Interviewer: What surface does this antibody Fv cover?

Designer: Mostly strands of bacterial ribosomal protein uL30, where hydrophobic side chains lie among charged ones. All structures and outcomes here are computed predictions, not measurements, and real binding may differ.

Interviewer: The target sequence is: MGKKVLVIKQIRSGIGRPEKHKRILKSLGFRKLNQVRVVDDVPEIRGQINKIPHLVEILEEKEVD

The starting Fv, numbered sequentially along each chain, is: VH: QVQLVQSGAEVKKPGASVKVSCKASGYTSTRYYMNWMRQAPGQGLEWMGWINSEDGKTTYADKFQGRVTFTLDTSISTAYMELSRLRSDDTAVYYCARGFTAFPTIGFHYWGQGTLVTVSS VL: DVVMTQSPLSLPVTLGQPASISCRSSQSVLEGGDVNFLHWYLQKPGQSPQLLIYLNLLRKSGVPDRFSGSGSGTDFTLKISRVEAEDVGVYYCMQSLEDPITFGQGTKLEIK

Predicted starting complex, target first:
């Protein structure tokens, strides 16, 4: 059975945002604007992304071998 | 499923201009970057630049700056590449291509079939 | 510009055997220590290029699992675990981290 991943991108800066949002960006592994990450597609990660939809975009949902 | 269909082959004389069309179908998003590449006979691929579908902004590779213009007609989902002051070394197959997403930096998932432009006296 | 250098430029392979194609970039295409903006294409004879591997890690839907990417930073390899007749063509690597986007010069794979 293949593993599910998300390709995600930080689309807005965390500068000037609530500290809670900055911690979510850090927990997703983002360090700067425009960074692209490949993360596991699990409920915990989706929950974090959904808290900051203005800062992070899901570019693709993919199943990998 | 995105499909990119390009206009047909062109034969041009040096000094002329050519305009290649690239019609997209099979998707619901209006957010994309359309990239243009060319490939001279027997040679590798060369990126010419892109156009952003949301705002029409363009980026041209330095080599083509001043001779190439990318445009969009979003009402018919068609991108255009116009190359002016053609020279014999502009003879190539021209491709449009775009990624799976609206961000061009993650690869070109869909390619047009190519348009041969031949520039000869 | 980031120069992408492929090796070998010509690759004759016996059907059913593995193949490897090297791609080296003149500067790192690794963003933030995490994701490489490095992609692989196959151009079969008479066809448009087709994407095989993107972000060095992800296989485009429909691409057989005998294709995989490895490496990081400036040094990358496309591997084909068992070459089939349909794999004949020219392979290109491409970087998309820095403008202009640049391609390697191509590796022609042939069945010998």
């Amino acid at each position: 059975m293949g593993k599910k991943v998300l390709v995600i991108k930080q689309i807005r800066s965390g500068i000037g945002r609530p500290e809670k949002h900055k911690r979510i960006l850090k927990s997703l592994g983002f360090r700067k604007l425009n960074q692209v990450r490949v993360v596991d597609d699990v409920p915990e990660i989706r929950g974090q992304i959904n808290k900051i939809p203005h800062l992070v975009e899901i570019l693709e949902e993919k199943e990998v071998d | 499923q995105v499909q990119l269909v390009q206009s047909g082959a062109e034969v041009k004389k040096p000094g002329a201009s050519v305009k290649v069309s690239c019609k997209a179908s099979g998707y619901t998003s209006t957010r994309y970057y359309m990239n243009w590449m060319r490939q001279a006979p027997g040679q590798g691929l060369e990126w010419m630049g892109w156009i952003n579908s949301e705002d029409g902004k363009t980026t041209y590779a330095d080599k083509f700056q001043g001779r190439v213009t990318f445009t969009l007609d979003t009402s018919i989902s068609t991108a255009y590449m116009e190359l002016s002051r053609l020279r014999s070394d502009d003879t190539a197959v021209y491709y449009c291509a775009r990624g799976f997403t609206a961000f061009p930096t993650i690869g070109f998932h869909y390619w047009g079939q190519g348009t041969l432009v031949t520039v000869s006296s | 510009d980031v120069v992408m250098t492929q090796s070998p430029l010509s690759l004759p392979v016996t059907l059913g055997q593995p193949a490897s194609i090297s791609c080296r970039s003149s500067q790192s295409v690794l963003e933030g220590g995490d994701v490489n903006f490095l992609h692989w294409y196959l151009q079969k004879p008479g066809q448009s290029p087709q994407l095989l591997i993107y972000l060095n890690l992800l296989r485009k839907s429909g691409v057989p699992d005998r294709f995989s990417g490895s490496g990081s930073g400036t040094d990358f390899t496309l591997k084909i675990s068992r070459v089939e007749a349909e794999d004949v063509g020219v392979y290109y690597c491409m970087q998309s981290l820095e403008d202009p986007i640049t391609f390697g010069q191509g590796t022609k794979l042939e069945i010998k």

Where do they meet?

Designer: Heavy CDR-H3 rests against target K9, E57, L59 and E60, while heavy R31 pairs with target E57. Light CDR-L1 covers target V36 and R37, and CDR-L2 reaches target K62. Each trial modifies the best design so far, the template.

Interviewer: Describe the effect of heavy F to I at position 100, with light V to F at 35 and K to A at 60.

Designer: Predicted affinity falls, so the template stays. Originally, heavy F100 lies against target E60, light V35 meets target R37, and light K60 grazes target K62. The variant has no reliable pose, so contacts cannot identify the cause.

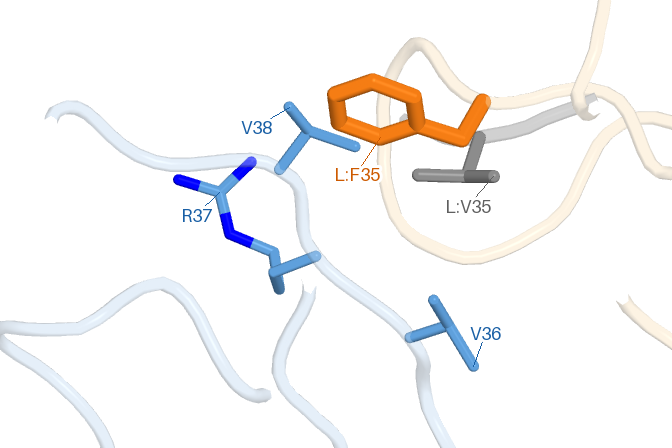
Light V to F at position 35 is overlaid on the earlier pose, with the old side chain gray, the new orange, and target V36, R37 and V38 blue. These views use one predicted model apiece and draw its polar contacts as dashes; some don't hold up in repeat predictions, and the text doesn't count them.

Interviewer: What's the verdict on heavy T to E at position 105?

Designer: Favorable: stronger predicted binding, and this becomes the template. The threonine in CDR-H3 has no steady partner, whereas glutamate forms a salt bridge with target K9. That charge pairing probably explains the gain. Light V35 also settles against target V36.

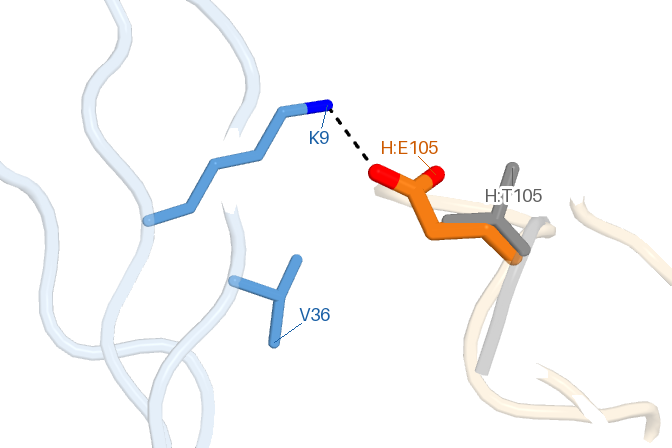
Heavy T to E at position 105 appears with target K9 and V36.

Interviewer: Does binding survive heavy T to R at position 101, with light G to S at 32 and Y to W at 54?

Designer: No, it is predicted to weaken greatly. In the template, heavy T101 touches target L59, the light G32 backbone bonds to target R31, and light framework Y54 hydrogen-bonds to target E60. Tryptophan lacks that hydroxyl, but with three substitutions and no dependable pose, the cause stays open.

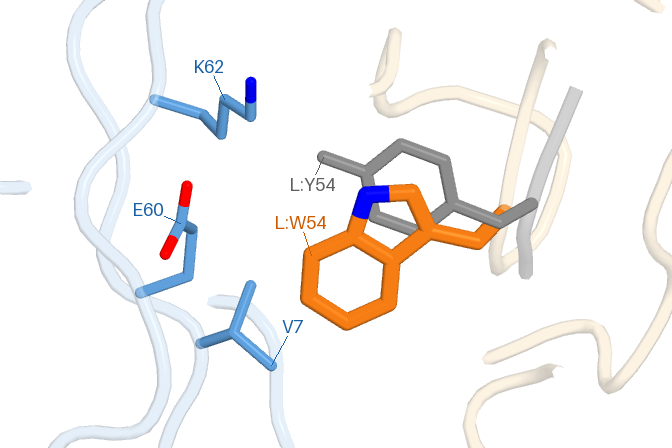
Light Y to W at position 54 appears with target V7, E60 and K62.

Interviewer: Would skipping heavy F to Y at position 103, with light D to N at 34 and L to F at 57, mean missing a better binder?

Designer: Yes, predicted binding improves, and all three enter the template. Heavy Y103 keeps the ring against target K9 and L59 and adds a hydrogen bond to E57. Light N34 gives up a salt bridge with target R37 but stays against it and bonds to the V38 backbone. In CDR-L2, light F57 reaches the hydrophobic target residues V38 and V64, where leucine has no steady contact.

Nearby, light E31 trades its salt bridge with target K32 for a bond to the target V36 backbone. Any of the three substitutions could contribute.

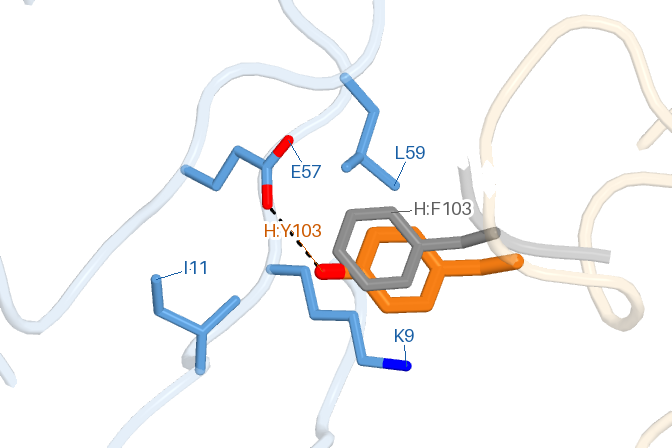
Heavy F to Y at position 103 appears with target K9, I11, E57 and L59.

Interviewer: How is the favorability of binding affected by heavy F to Y at position 100, with light N to E at 34 and V to M at 35?

Designer: It goes down in the prediction. Heavy Y100 sits more firmly against target E60, light M35 keeps valine's partners, and light E34 restores the salt bridge with target R37. However, CDR-L1 loses its bonds to the target backbone at V36 and V38, which may matter more than the charge pair.

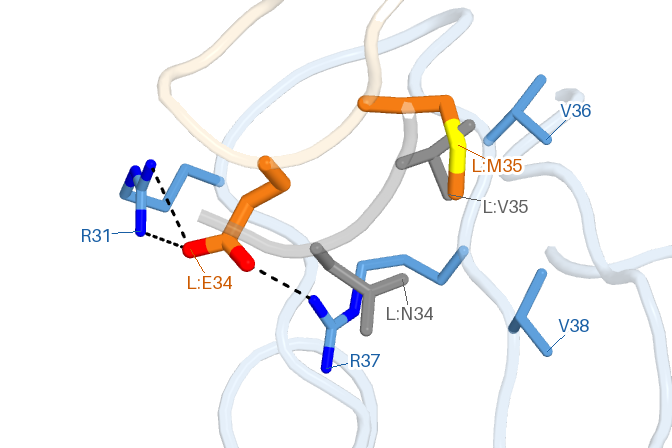
Light V to M at position 35 and N to E at 34 appear with target R31, V36, R37 and V38.

Interviewer: What happens to affinity with heavy S to F at position 29?

Designer: Predicted affinity falls. Neither residue at this CDR-H1 position holds a target contact, yet heavy Y103 loses its hydrogen bond to target E57, and light E31 shifts from target Q35 and V36 to K32. The bulky ring may indirectly alter how the Fv sits.

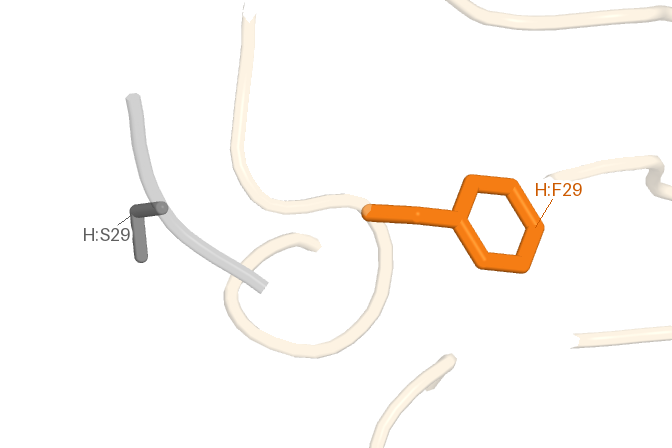
Heavy S to F at position 29 is shown with the old binder overlaid on the new pose.

Interviewer: Describe the effect of heavy I to W at position 106, with light E to Y at 31 and N to Y at 34.

Designer: Predicted affinity falls sharply. Heavy I106 normally nestles against target V36 and L59, while light E31 and N34 bond to the target backbone. Three large rings may not fit there, though the variant cannot be placed reliably.

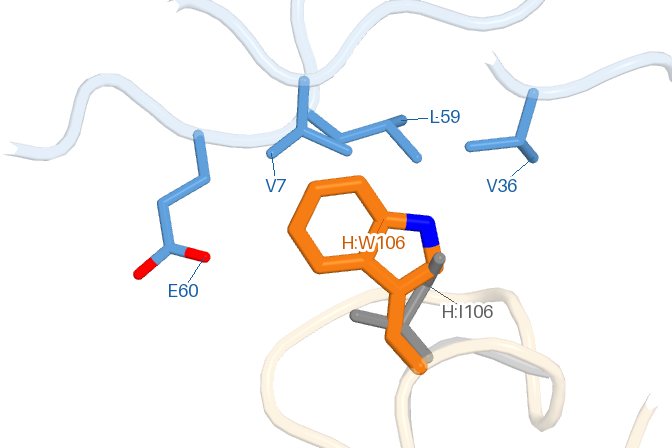
Heavy I to W at position 106 is overlaid on the earlier pose beside target V7, V36, L59 and E60.

Interviewer: What's the verdict on light L to E at position 58?

Designer: Unfavorable: much weaker predicted binding, with no trustworthy pose. Leucine lies against target K62, so an acid might seem a natural partner. But lysine has a long hydrocarbon stem and target valines are nearby, so this spot probably prefers a nonpolar side chain.

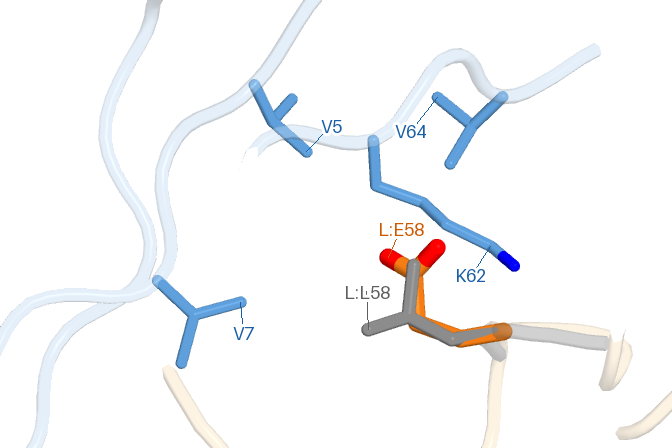
Light L to E at position 58 is overlaid on the earlier pose beside target V5, V7, K62 and V64.

Interviewer: Does binding survive heavy R to Y at position 31 and E to W at 105, with light Y to K at 54?

Designer: No, it is expected to weaken severely. The heavy substitutions remove the charges that pair with target E57 and K9, and the light one removes the tyrosine holding target E60. Any of these losses could matter, and the new pose is too uncertain to interpret.

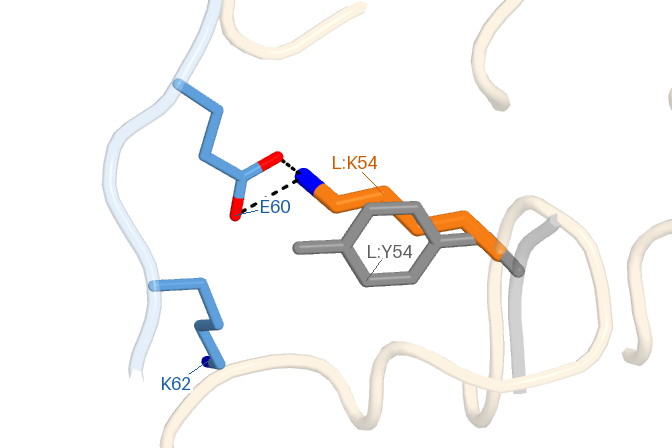
Light Y to K at position 54 appears with target E60 and K62.

Interviewer: Would skipping heavy T to E at position 101 mean missing a better binder?

Designer: No, predicted binding declines steeply. Threonine rests on target L59, which glutamate only brushes, and light E31 loses its bond to the target V36 backbone. A negative charge probably sits poorly beside a leucine flanked by target E57 and E60.

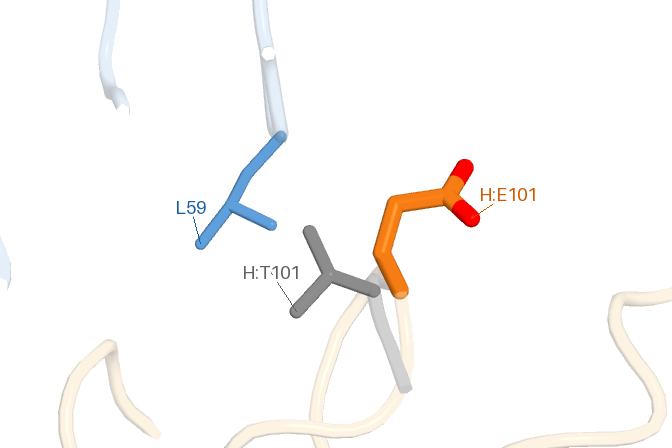
Heavy T to E at position 101 appears with target L59.

Interviewer: How does the favorability of binding respond to heavy F to L at position 108, with light V to L at 29 and I to Y at 101?

Designer: It goes up in the prediction, and all three join the template. These positions, in CDR-H3, CDR-L1 and CDR-L3 respectively, make no steady target contact before or after, and heavy E105 stops touching target V36. The contacts don't explain the gain, though better support for the loops is possible.

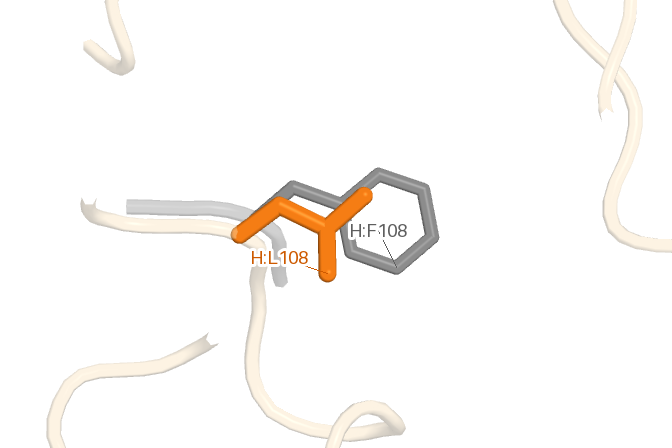
Heavy F to L at position 108 appears with no target residue close enough to draw.

Interviewer: What happens to affinity with light G to D at position 33?

Designer: Predicted affinity holds about steady, so the template keeps glycine. Aspartate gives this previously unengaged CDR-L1 position a salt bridge with target R37. The cost of shedding water or losing glycine's flexibility may cancel the benefit.

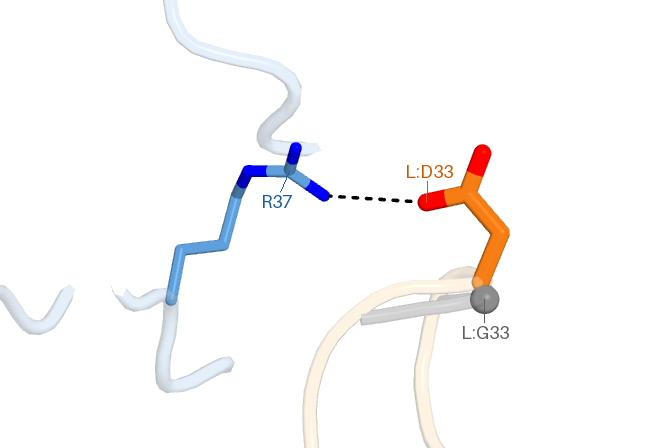
Light G to D at position 33 appears with target R37.

Interviewer: Describe the effect of light E to N at position 31, V to W at 35 and S to D at 61.

Designer: Predicted affinity drops a long way. Light D61 turns a glancing contact with target K62 into a salt bridge, but CDR-L1 rearranges. Light W35 covers target R37 and V38 instead of V36 and R37, and light N31 and G32 make backbone bonds to target Q35. The bonds to the target backbone at V36 and V38 disappear, which plausibly outweighs the new pairing.

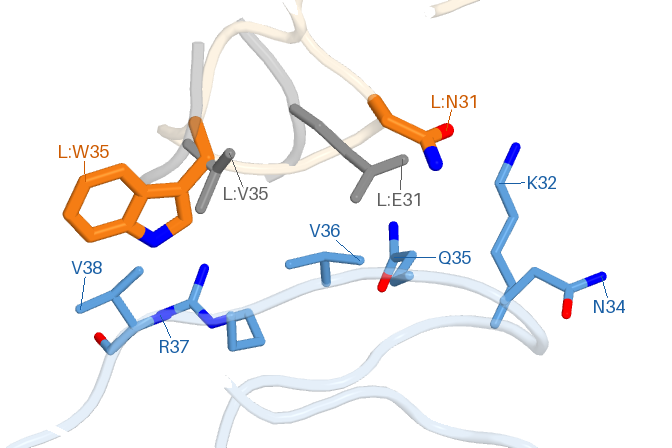
Light V to W at position 35 and E to N at 31 appear with target Q35, V36, R37 and V38.

Interviewer: What's the verdict on heavy I to E at position 106, with light N to E at 34 and R to T at 59?

Designer: Unfavorable: far weaker predicted binding, without a credible pose. Heavy I106 covers target V36 and L59, a patch unlikely to welcome a charge. Light N34 bonds to the target V38 backbone, and light R59 makes a backbone bond to target K62, so those substitutions may share the blame.

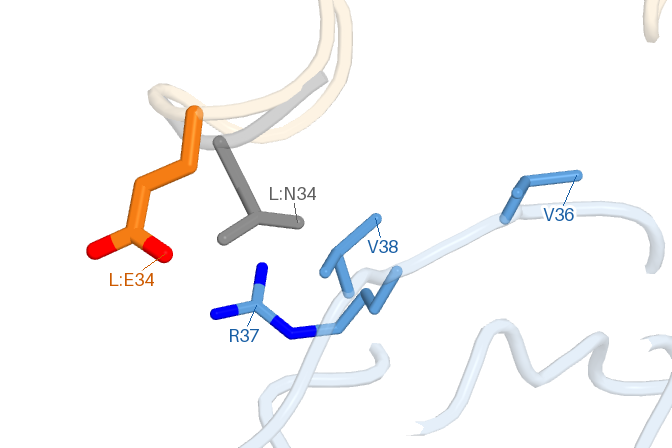
Light N to E at position 34 is overlaid on the earlier pose beside target V36, R37 and V38.

Interviewer: Does binding survive heavy F to R at position 100, with light K to Y at 60 and S to Q at 61?

Designer: Yes, predicted binding is about the same, and the template stays. Heavy R100 only skims target E60, where phenylalanine makes fuller contact, and both light positions lose their faint touch on target K62. Those contacts seem dispensable in this combination.

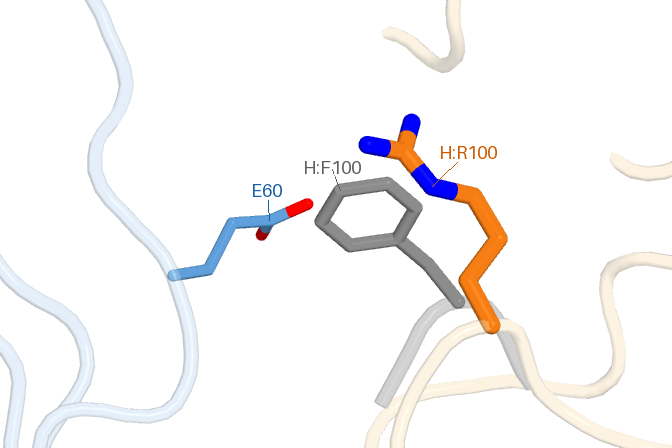
Heavy F to R at position 100 appears with target E60.

Interviewer: Which design comes out best overall?

Designer: The template carrying heavy Y103, E105 and L108 with light L29, N34, F57 and Y101. It is predicted to bind far better than the start, with a confidently modelled interface. Its sequence is: VH: QVQLVQSGAEVKKPGASVKVSCKASGYTSTRYYMNWMRQAPGQGLEWMGWINSEDGKTTYADKFQGRVTFTLDTSISTAYMELSRLRSDDTAVYYCARGFTAYPEIGLHYWGQGTLVTVSS VL: DVVMTQSPLSLPVTLGQPASISCRSSQSLLEGGNVNFLHWYLQKPGQSPQLLIYLNFLRKSGVPDRFSGSGSGTDFTLKISRVEAEDVGVYYCMQSLEDPYTFGQGTKLEIK

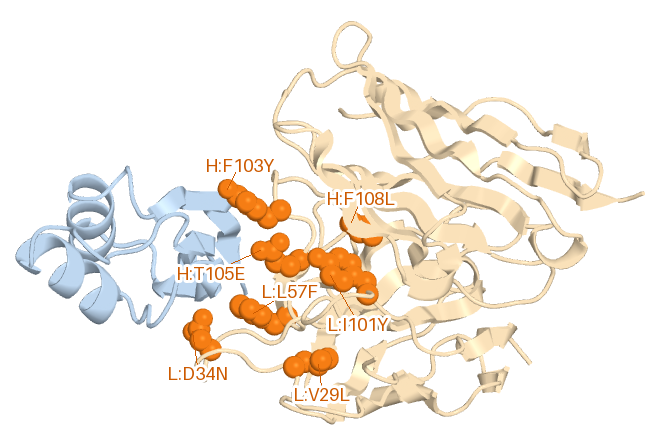
The final complex shows the target in pale blue and the binder in pale orange, with substituted side chains as orange spheres.

Interviewer: What does this target want from a binder?

Designer: The predictions favor uncharged side chains over its hydrophobic patches: heavy T101, Y103 and I106 around target L59, light V35 and F37 on target V36, light F57 on target V38 and V64, and light L58 against target K62. Around these, they favor matched polar partners: an acid at heavy 105 for target K9, heavy R31 and Y103 for target E57, and light Y54 for target E60. Light E31 and N34 supply hydrogen bonds to the target backbone.

They disfavor glutamate at heavy 101 or light 58, phenylalanine at heavy 29, and combinations that put large rings at light 31, 34 or 35. An extra salt bridge does not guarantee a predicted gain, especially when those backbone hydrogen bonds are lost alongside it.